# Mutating an antibody against a SitI3 family protein

The target is a SitI3 family protein from Paenibacillus: MRIDETIGQLGFSIALIDTSDNPFGYESKFLSSDFKYNQSLNFRLDNDWDSIEGTKNILMVVFDIIDSTDSNFLFLHNDNECFYRVGGFLKINNEEGFWNRAEYRTFIETRDYQEMQ

The starting binder is an antibody Fv: VH: EVQLVESGGGLVQPGGSLRLSCAASEFTVDDYLMSWVRQAPGKGLEWVSVIWVDGDTNYADSVKGRFTISRDSSKNTLYLQMNSLRAEDTAVYYCARPSSVPGFEYWGQGTLVTVSS VL: DIQMTQPPSPLFASVGDRVTITCRASQSIRTYLAWYQQKPGKAPKLLIYKASKLHSGVPSRFSGSGSETEFTLTISSLQPDDFATYYCQQSKEPPFTFGQGTKVEIK

The two are predicted to dock like this:
Amino acid sequence: MRIDETIGQLGFSIALIDTSDNPFGYESKFLSSDFKYNQSLNFRLDNDWDSIEGTKNILMVVFDIIDSTDSNFLFLHNDNECFYRVGGFLKINNEEGFWNRAEYRTFIETRDYQEMQ
Amino acid sequence: EVQLVESGGGLVQPGGSLRLSCAASEFTVDDYLMSWVRQAPGKGLEWVSVIWVDGDTNYADSVKGRFTISRDSSKNTLYLQMNSLRAEDTAVYYCARPSSVPGFEYWGQGTLVTVSS
Amino acid sequence: DIQMTQPPSPLFASVGDRVTITCRASQSIRTYLAWYQQKPGKAPKLLIYKASKLHSGVPSRFSGSGSETEFTLTISSLQPDDFATYYCQQSKEPPFTFGQGTKVEIK
Repeated sequence: MRIDETIGQLGFSIALIDTSDNPFGYESKFLSSDFKYNQSLNFRLDNDWDSIEGTKNILMVVFDIIDSTDSNFLFLHNDNECFYRVGGFLKINNEEGFWNRAEYRTFIETRDYQEMQ
Repeated sequence: EVQLVESGGGLVQPGGSLRLSCAASEFTVDDYLMSWVRQAPGKGLEWVSVIWVDGDTNYADSVKGRFTISRDSSKNTLYLQMNSLRAEDTAVYYCARPSSVPGFEYWGQGTLVTVSS
Repeated sequence: DIQMTQPPSPLFASVGDRVTITCRASQSIRTYLAWYQQKPGKAPKLLIYKASKLHSGVPSRFSGSGSETEFTLTISSLQPDDFATYYCQQSKEPPFTFGQGTKVEIK
């Protein structure tokens, strides 16, 4: 299922994709096996917006969703695997420095997380 | 239904080694974080070790450097290699796995390790 | 490391009593606390996660409360099946330490 609504006031559009018919997972660089998922939320930044503010708004929505469910998640920013939650445990990946930016970092500082080694 | 079955416990002399196994069914060991938890006779629960879905590991200070947690996806089995065993390592050893929440929902029946001359 | 402290065992109670078991963390764990029940010869059973969330299949007479460093497991009306040892465990960060346990015994 694809959501055609645009959250234009936040500087991005969103699509919800039902992947229940796909038996394959995402081939992760750092997880021990492929990440299995039955839904994908795809965010596209509005070219006319500041990319930092747009990404901050994406993270706001993402963490609101995460807080509302017990589901497993893998979050990607341009193929960078920024964090996962599996079994209720949040782990972040800062190999590319994504979390060095204060605007993004605030979303994990209020939560319990471990950093990938 | 999810099942965990520990094996490999027994009597061992101080300084000896032993490898515990935890055979899993109805899920893939690589897809979940998994832990070992022990309980000395008549005593409380003591967390021992975890292996994360990304392969990172953590250990209790009391076993660090002597115990190694690992898994073998081809056998769907979690392991605990115990070296330089001491009398205080005598315990029932459980393997445990969370579900979608922070907390260990699934436990094996335990396997007894006795370290004695 | 985060140390978890439970009051000395045993706690004596009768069927029908309201039973309160406390657990204290040496530093804030926010709400990342689990409660387990264990009977002799058996593996622990998860009762409560995230301090107050009742695990599936657990009777509603069990409840959890608290945050930060002070937590409470309450059994509203003790049943014969509830005589057991109860452990708290912090689920915030490794080492995922347990309290020493509180045994509920018949008065």

The site spans target strand residues Tyr84, Val86, Phe89 and Lys91, with loops around Ser32, Asp70 and Asp112. Residues labelled heavy or light are the antibody's, numbered sequentially along each chain. All structures and binding effects here are predicted by computer, not measured in a laboratory. Each candidate mutates the baseline, the best design so far, and is compared with it.

## Heavy Tyr32→Ile

Heavy Tyr32, in CDR-H1, has no steady target contact. What does isoleucine do here?

Predicted binding is improved, and this becomes the baseline. Ile32 packs against target Val86, probably suiting that nonpolar surface better than a ring. Heavy Pro98 gains contact with target Gly87, while heavy Val53 loses target Leu31.

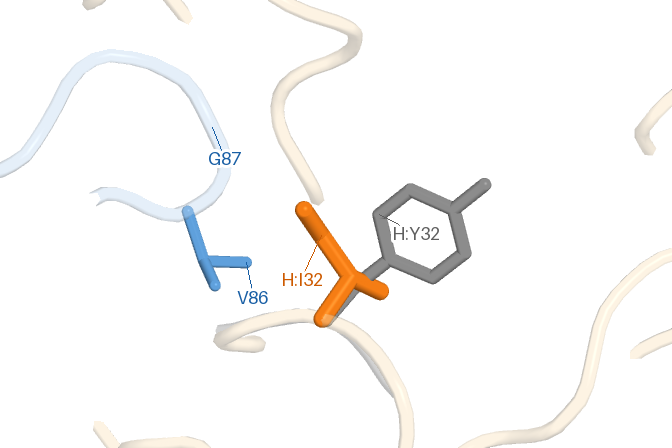
Heavy Tyr32→Ile near target Val86 and Gly87, with the old side chain gray, the new one orange and target residues blue. The close-ups each come from a single predicted structure, whose polar contacts are dashed; the description keeps to bonds found in a majority of the models.

## Heavy Val53→Ile

In CDR-H2, heavy Val53 touches target Tyr84 and Val86, and its backbone hydrogen-bonds to target Ser32. Does one more carbon matter?

The candidate outperforms in silico and is carried forward. Ile53 keeps those contacts and reaches target Leu31, apparently filling the hydrophobic patch more completely.

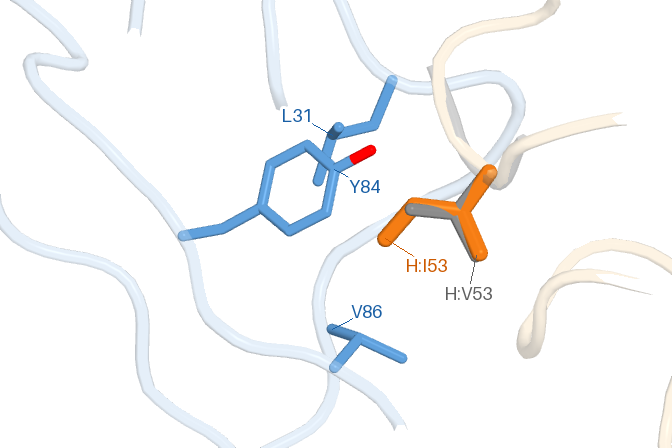
Heavy Val53→Ile with target Leu31, Tyr84 and Val86.

## Heavy Asp31→His

Heavy Asp31 hydrogen-bonds to target Ser33 and forms a salt bridge with target Lys36. How does histidine compare?

Predicted binding is reduced. His31 only grazes those residues and target Val86, and likely lacks the negative charge that suits the lysine.

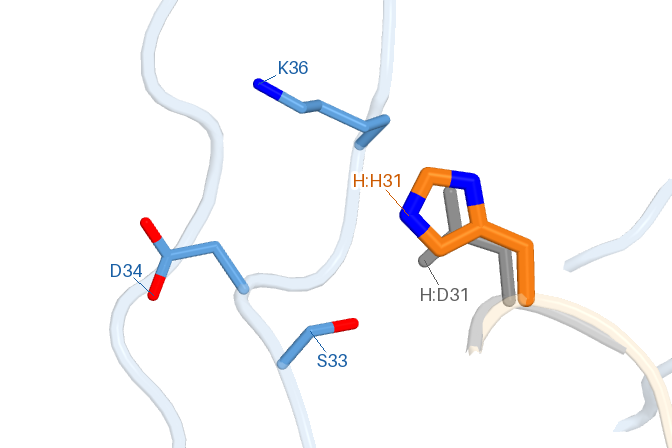
Heavy Asp31→His with target Ser33, Asp34 and Lys36.

## Heavy Asp30→Pro

Heavy Asp30 rests against target Ser32. What happens with proline?

It underperforms in silico. Pro30 merely brushes target Ser32 and Ser33, and its rigid ring may also constrain CDR-H1 unfavorably.

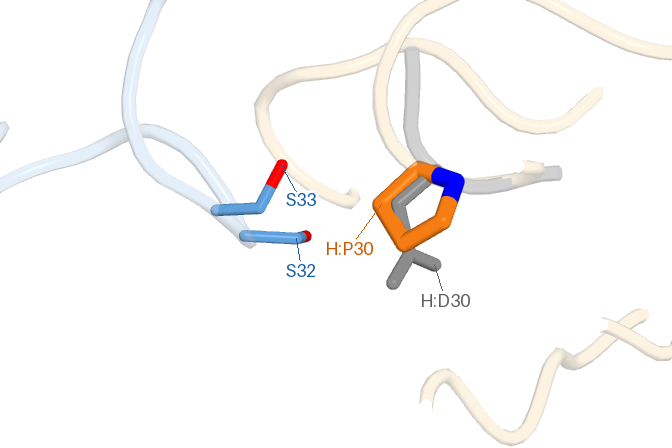
Heavy Asp30→Pro with target Ser32 and Ser33.

## Heavy Leu33→Pro and heavy Pro98→Ile

Heavy Leu33 contacts target Phe89, and heavy Pro98, in CDR-H3, contacts target Gly87. How do these mutations fare together?

The pair reduces predicted binding. Pro33 meets target Val86 instead, and Ile98 touches Gly87 and Phe89, but heavy Asp30 and Ile32 lose their contacts. CDR-H1 may have shifted, though neither mutation can be singled out.

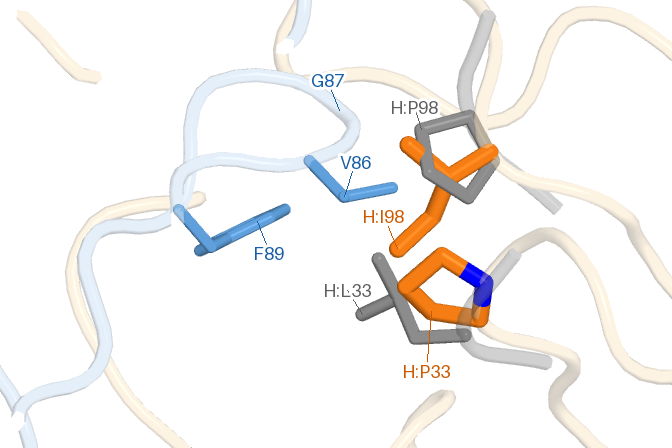
Heavy Leu33→Pro and Pro98→Ile with target Val86, Gly87 and Phe89.

## Heavy Asp56→Tyr and light Arg30→Asp

Heavy Asp56 forms a salt bridge with target Lys91 and hydrogen-bonds to target Gln117's backbone. Light Arg30 pairs with target Asp112 and touches target Thr110 and Arg111. What follows from replacing both?

Predicted binding falls sharply, and no reliable pose emerges. Losing two salt bridges and bringing negative charge toward Asp112 could explain it, but the effects cannot be separated.

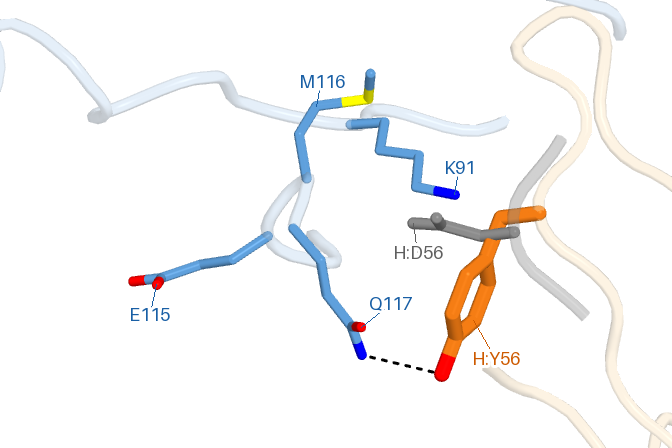
Heavy Asp56→Tyr with target Lys91, Glu115, Met116 and Gln117.

## Heavy Asp54→Thr

Heavy Asp54 hydrogen-bonds to target Tyr84, pairs with target Lys91 and touches target Met116. How does threonine perform?

It underperforms badly in silico, leaving the antibody's placement uncertain. Threonine can hydrogen-bond but is neutral, so the lost salt bridge is a likely cause.

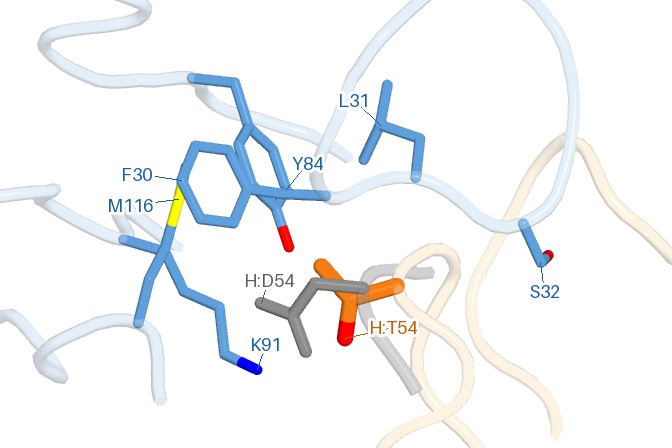
Heavy Asp54→Thr with target Phe30, Leu31, Ser32, Tyr84, Lys91 and Met116.

## Heavy Ile32→Tyr

Heavy Ile32 lies against target Val86. With heavy Ile53 now present, what does restoring tyrosine do?

Predicted binding is reduced. Tyr32 scarcely meets Val86, again suggesting that isoleucine's shape fits better.

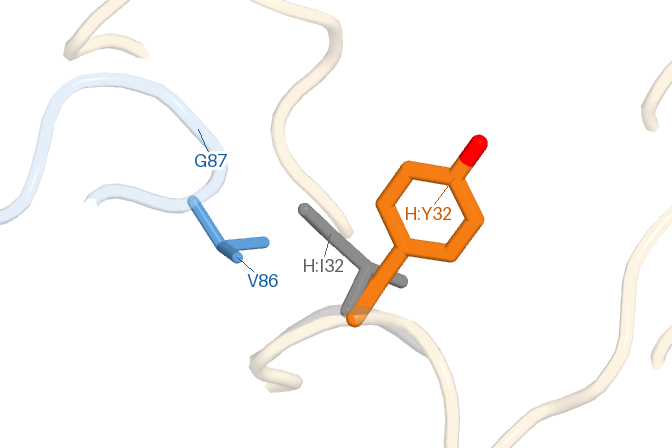
Heavy Ile32→Tyr with target Val86 and Gly87.

## Light Tyr49→Gly

Light Tyr49, a framework residue, just brushes target Asp70. Does removing its side chain matter?

Predicted binding is essentially unchanged, so the baseline keeps tyrosine. Gly49 makes no lasting contact, while light Lys53 gains a salt bridge with Asp70, perhaps offsetting a small loss.

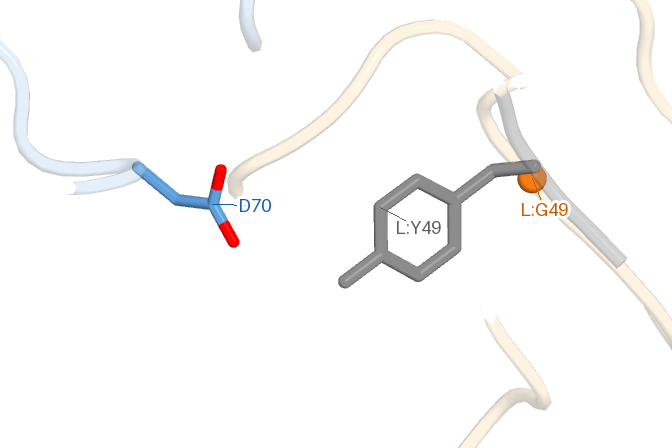
Light Tyr49→Gly with target Asp70.

## Heavy Ile32→Glu and heavy Asp56→Asn

Heavy Ile32 contacts target Val86, while heavy Asp56 engages target Lys91 and Gln117. What comes of adding one charge and removing another?

Predicted binding is greatly reduced, with no dependable pose. Glutamate plausibly suits nonpolar Val86 poorly, and asparagine cannot form the salt bridge. Either or both could be responsible.

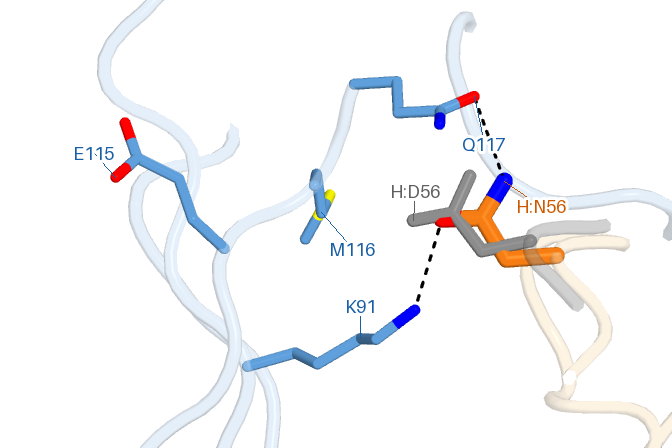
Heavy Asp56→Asn with target Lys91, Glu115, Met116 and Gln117.

## Light Tyr32→Gly and light Lys92→Ser

Light Tyr32 in CDR-L1 and light Lys92 in CDR-L3 both press against target Asp112, the lysine forming a salt bridge. How do smaller residues fare?

This candidate outperforms in silico by a wide margin and becomes the baseline. Ser92 hydrogen-bonds to Asp112, Gly32 hardly touches it, and heavy Asp54 gains packing against target Lys91. Relief of crowding is possible, but the contacts do not explain so large a gain, and neither mutation is tested alone.

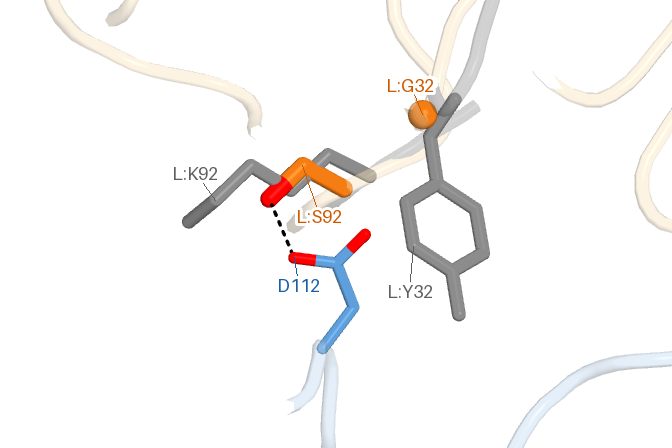
Light Tyr32→Gly and Lys92→Ser with target Asp112.

## Heavy Asp56→Ser

Heavy Asp56 still pairs with target Lys91 and contacts target Gln117. What does serine do there?

Predicted binding is reduced. Ser56 hydrogen-bonds to Lys91, but the salt bridge and Gln117 contacts disappear. Aspartate's charge and reach probably matter, consistent with both paired candidates that replace it.

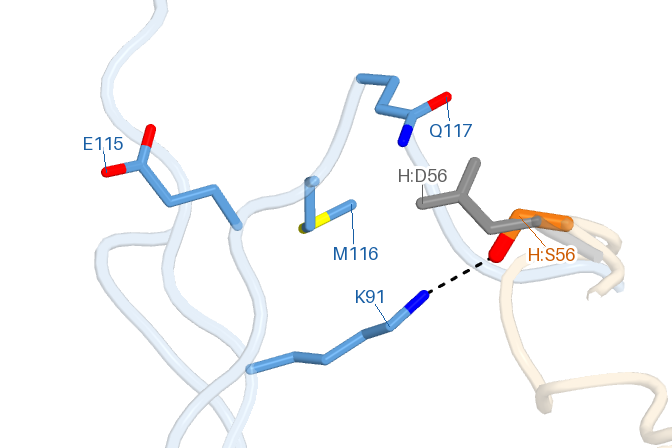
Heavy Asp56→Ser with target Lys91, Glu115, Met116 and Gln117.

## Heavy Gly103→Glu

Heavy Gly103, in CDR-H3, makes only glancing contact with target Phe89. What is the effect of glutamate?

The candidate underperforms severely in silico, and its pose is unresolved. There may be no room for a charged side chain beside the ring, or the loop may need glycine's flexibility.

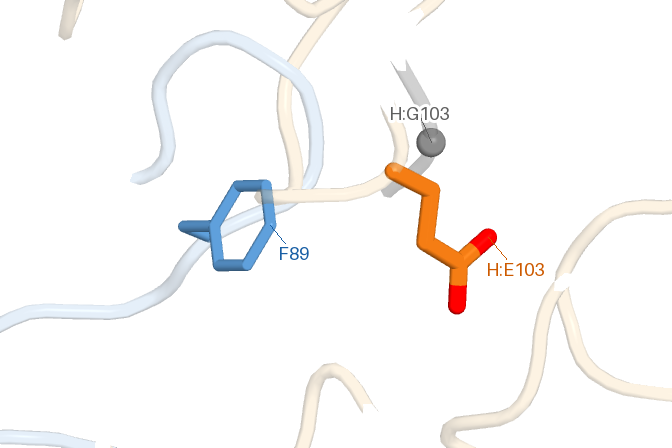
Heavy Gly103→Glu, overlaid on the baseline's pose, with target Phe89.

## Light Phe96→Ile

Light Phe96, in CDR-L3, packs against target Phe89. How does another hydrophobic residue compare?

Predicted binding drops steeply. Ile96 has no steady target contact, suggesting that reaching Phe89 takes the larger aromatic side chain.

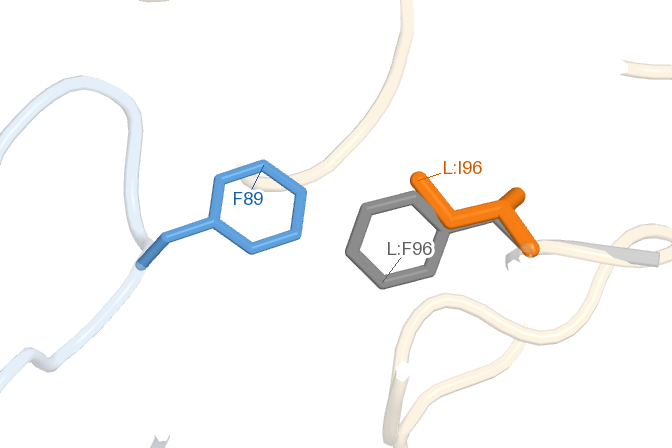
Light Phe96→Ile with target Phe89.

## Heavy Ile53→Asp

Heavy Ile53 covers target Leu31, Tyr84 and Val86, with backbone hydrogen bonds to target Ser32. What changes with aspartate?

Predicted binding is much reduced. Asp53 keeps the backbone bonds and adds a hydrogen bond to Tyr84, but loses Leu31, and heavy Asp54 stops packing against Tyr84. Burying charge in this hydrophobic patch probably costs more than the new bond returns.

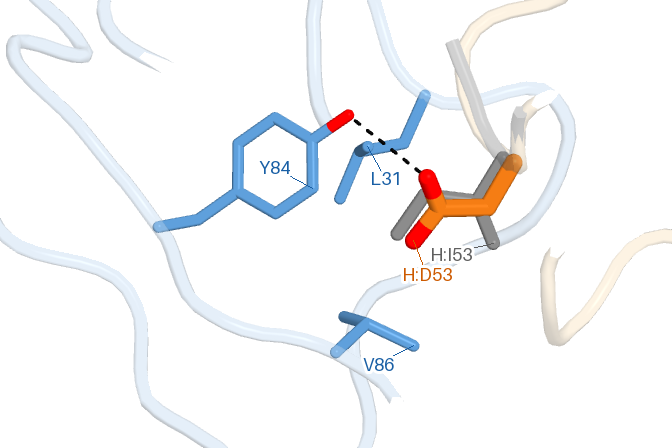
Heavy Ile53→Asp with target Leu31, Tyr84 and Val86.

## Heavy Ile32→Phe

Heavy Ile32 still sits against target Val86. How does a ring without tyrosine's hydroxyl fare?

It underperforms in silico. Phe32 holds no steady target contact, so the ring's shape, more than the hydroxyl, seems to be the obstacle.

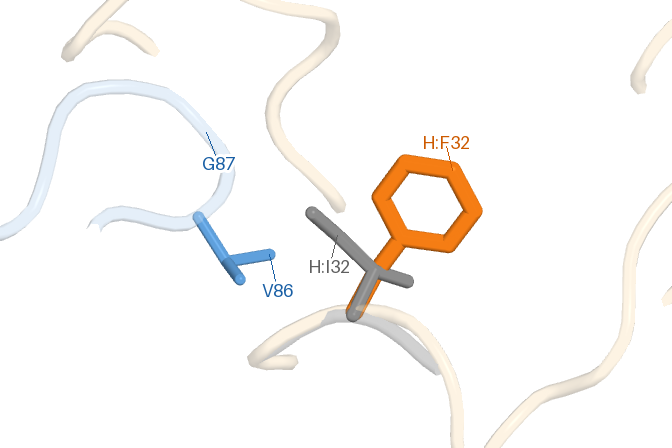
Heavy Ile32→Phe with target Val86 and Gly87.

## Which design is best overall?

The best carries heavy Tyr32→Ile and Val53→Ile with light Tyr32→Gly and Lys92→Ser. It far outperforms the start in silico, and its interface is modelled with confidence.

Its sequence is: VH: EVQLVESGGGLVQPGGSLRLSCAASEFTVDDILMSWVRQAPGKGLEWVSVIWIDGDTNYADSVKGRFTISRDSSKNTLYLQMNSLRAEDTAVYYCARPSSVPGFEYWGQGTLVTVSS VL: DIQMTQPPSPLFASVGDRVTITCRASQSIRTGLAWYQQKPGKAPKLLIYKASKLHSGVPSRFSGSGSETEFTLTISSLQPDDFATYYCQQSSEPPFTFGQGTKVEIK

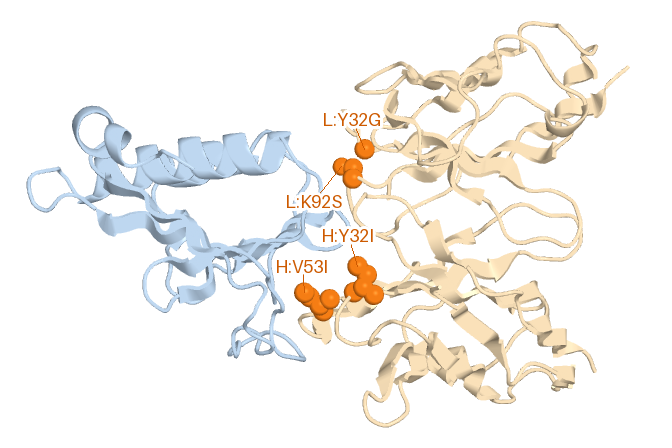
The final complex, with the target pale blue, the binder pale orange and side chains that differ from the start as orange spheres.

## What does this target want from a binder?

The predictions favor branched hydrophobic side chains against target Leu31, Tyr84 and Val86, supplied by isoleucines at heavy 32 and 53. Around target Phe89, they favor aromatic light Phe96 and tiny heavy Gly103. Heavy Leu33 and Trp52 also pack there, though neither is tested alone.

Acidic residues are preferred opposite the target's lysines: heavy Asp31 for Lys36, and heavy Asp54 and Asp56 for Lys91. At target Asp112, the favored arrangement combines small light Gly32 and Ser92 with the retained salt bridge from light Arg30.

The predictions argue against removing those aspartates, placing rings at heavy 32, putting proline at heavy 30, swapping light Phe96 for isoleucine, or introducing negative charge at heavy 53 or 103.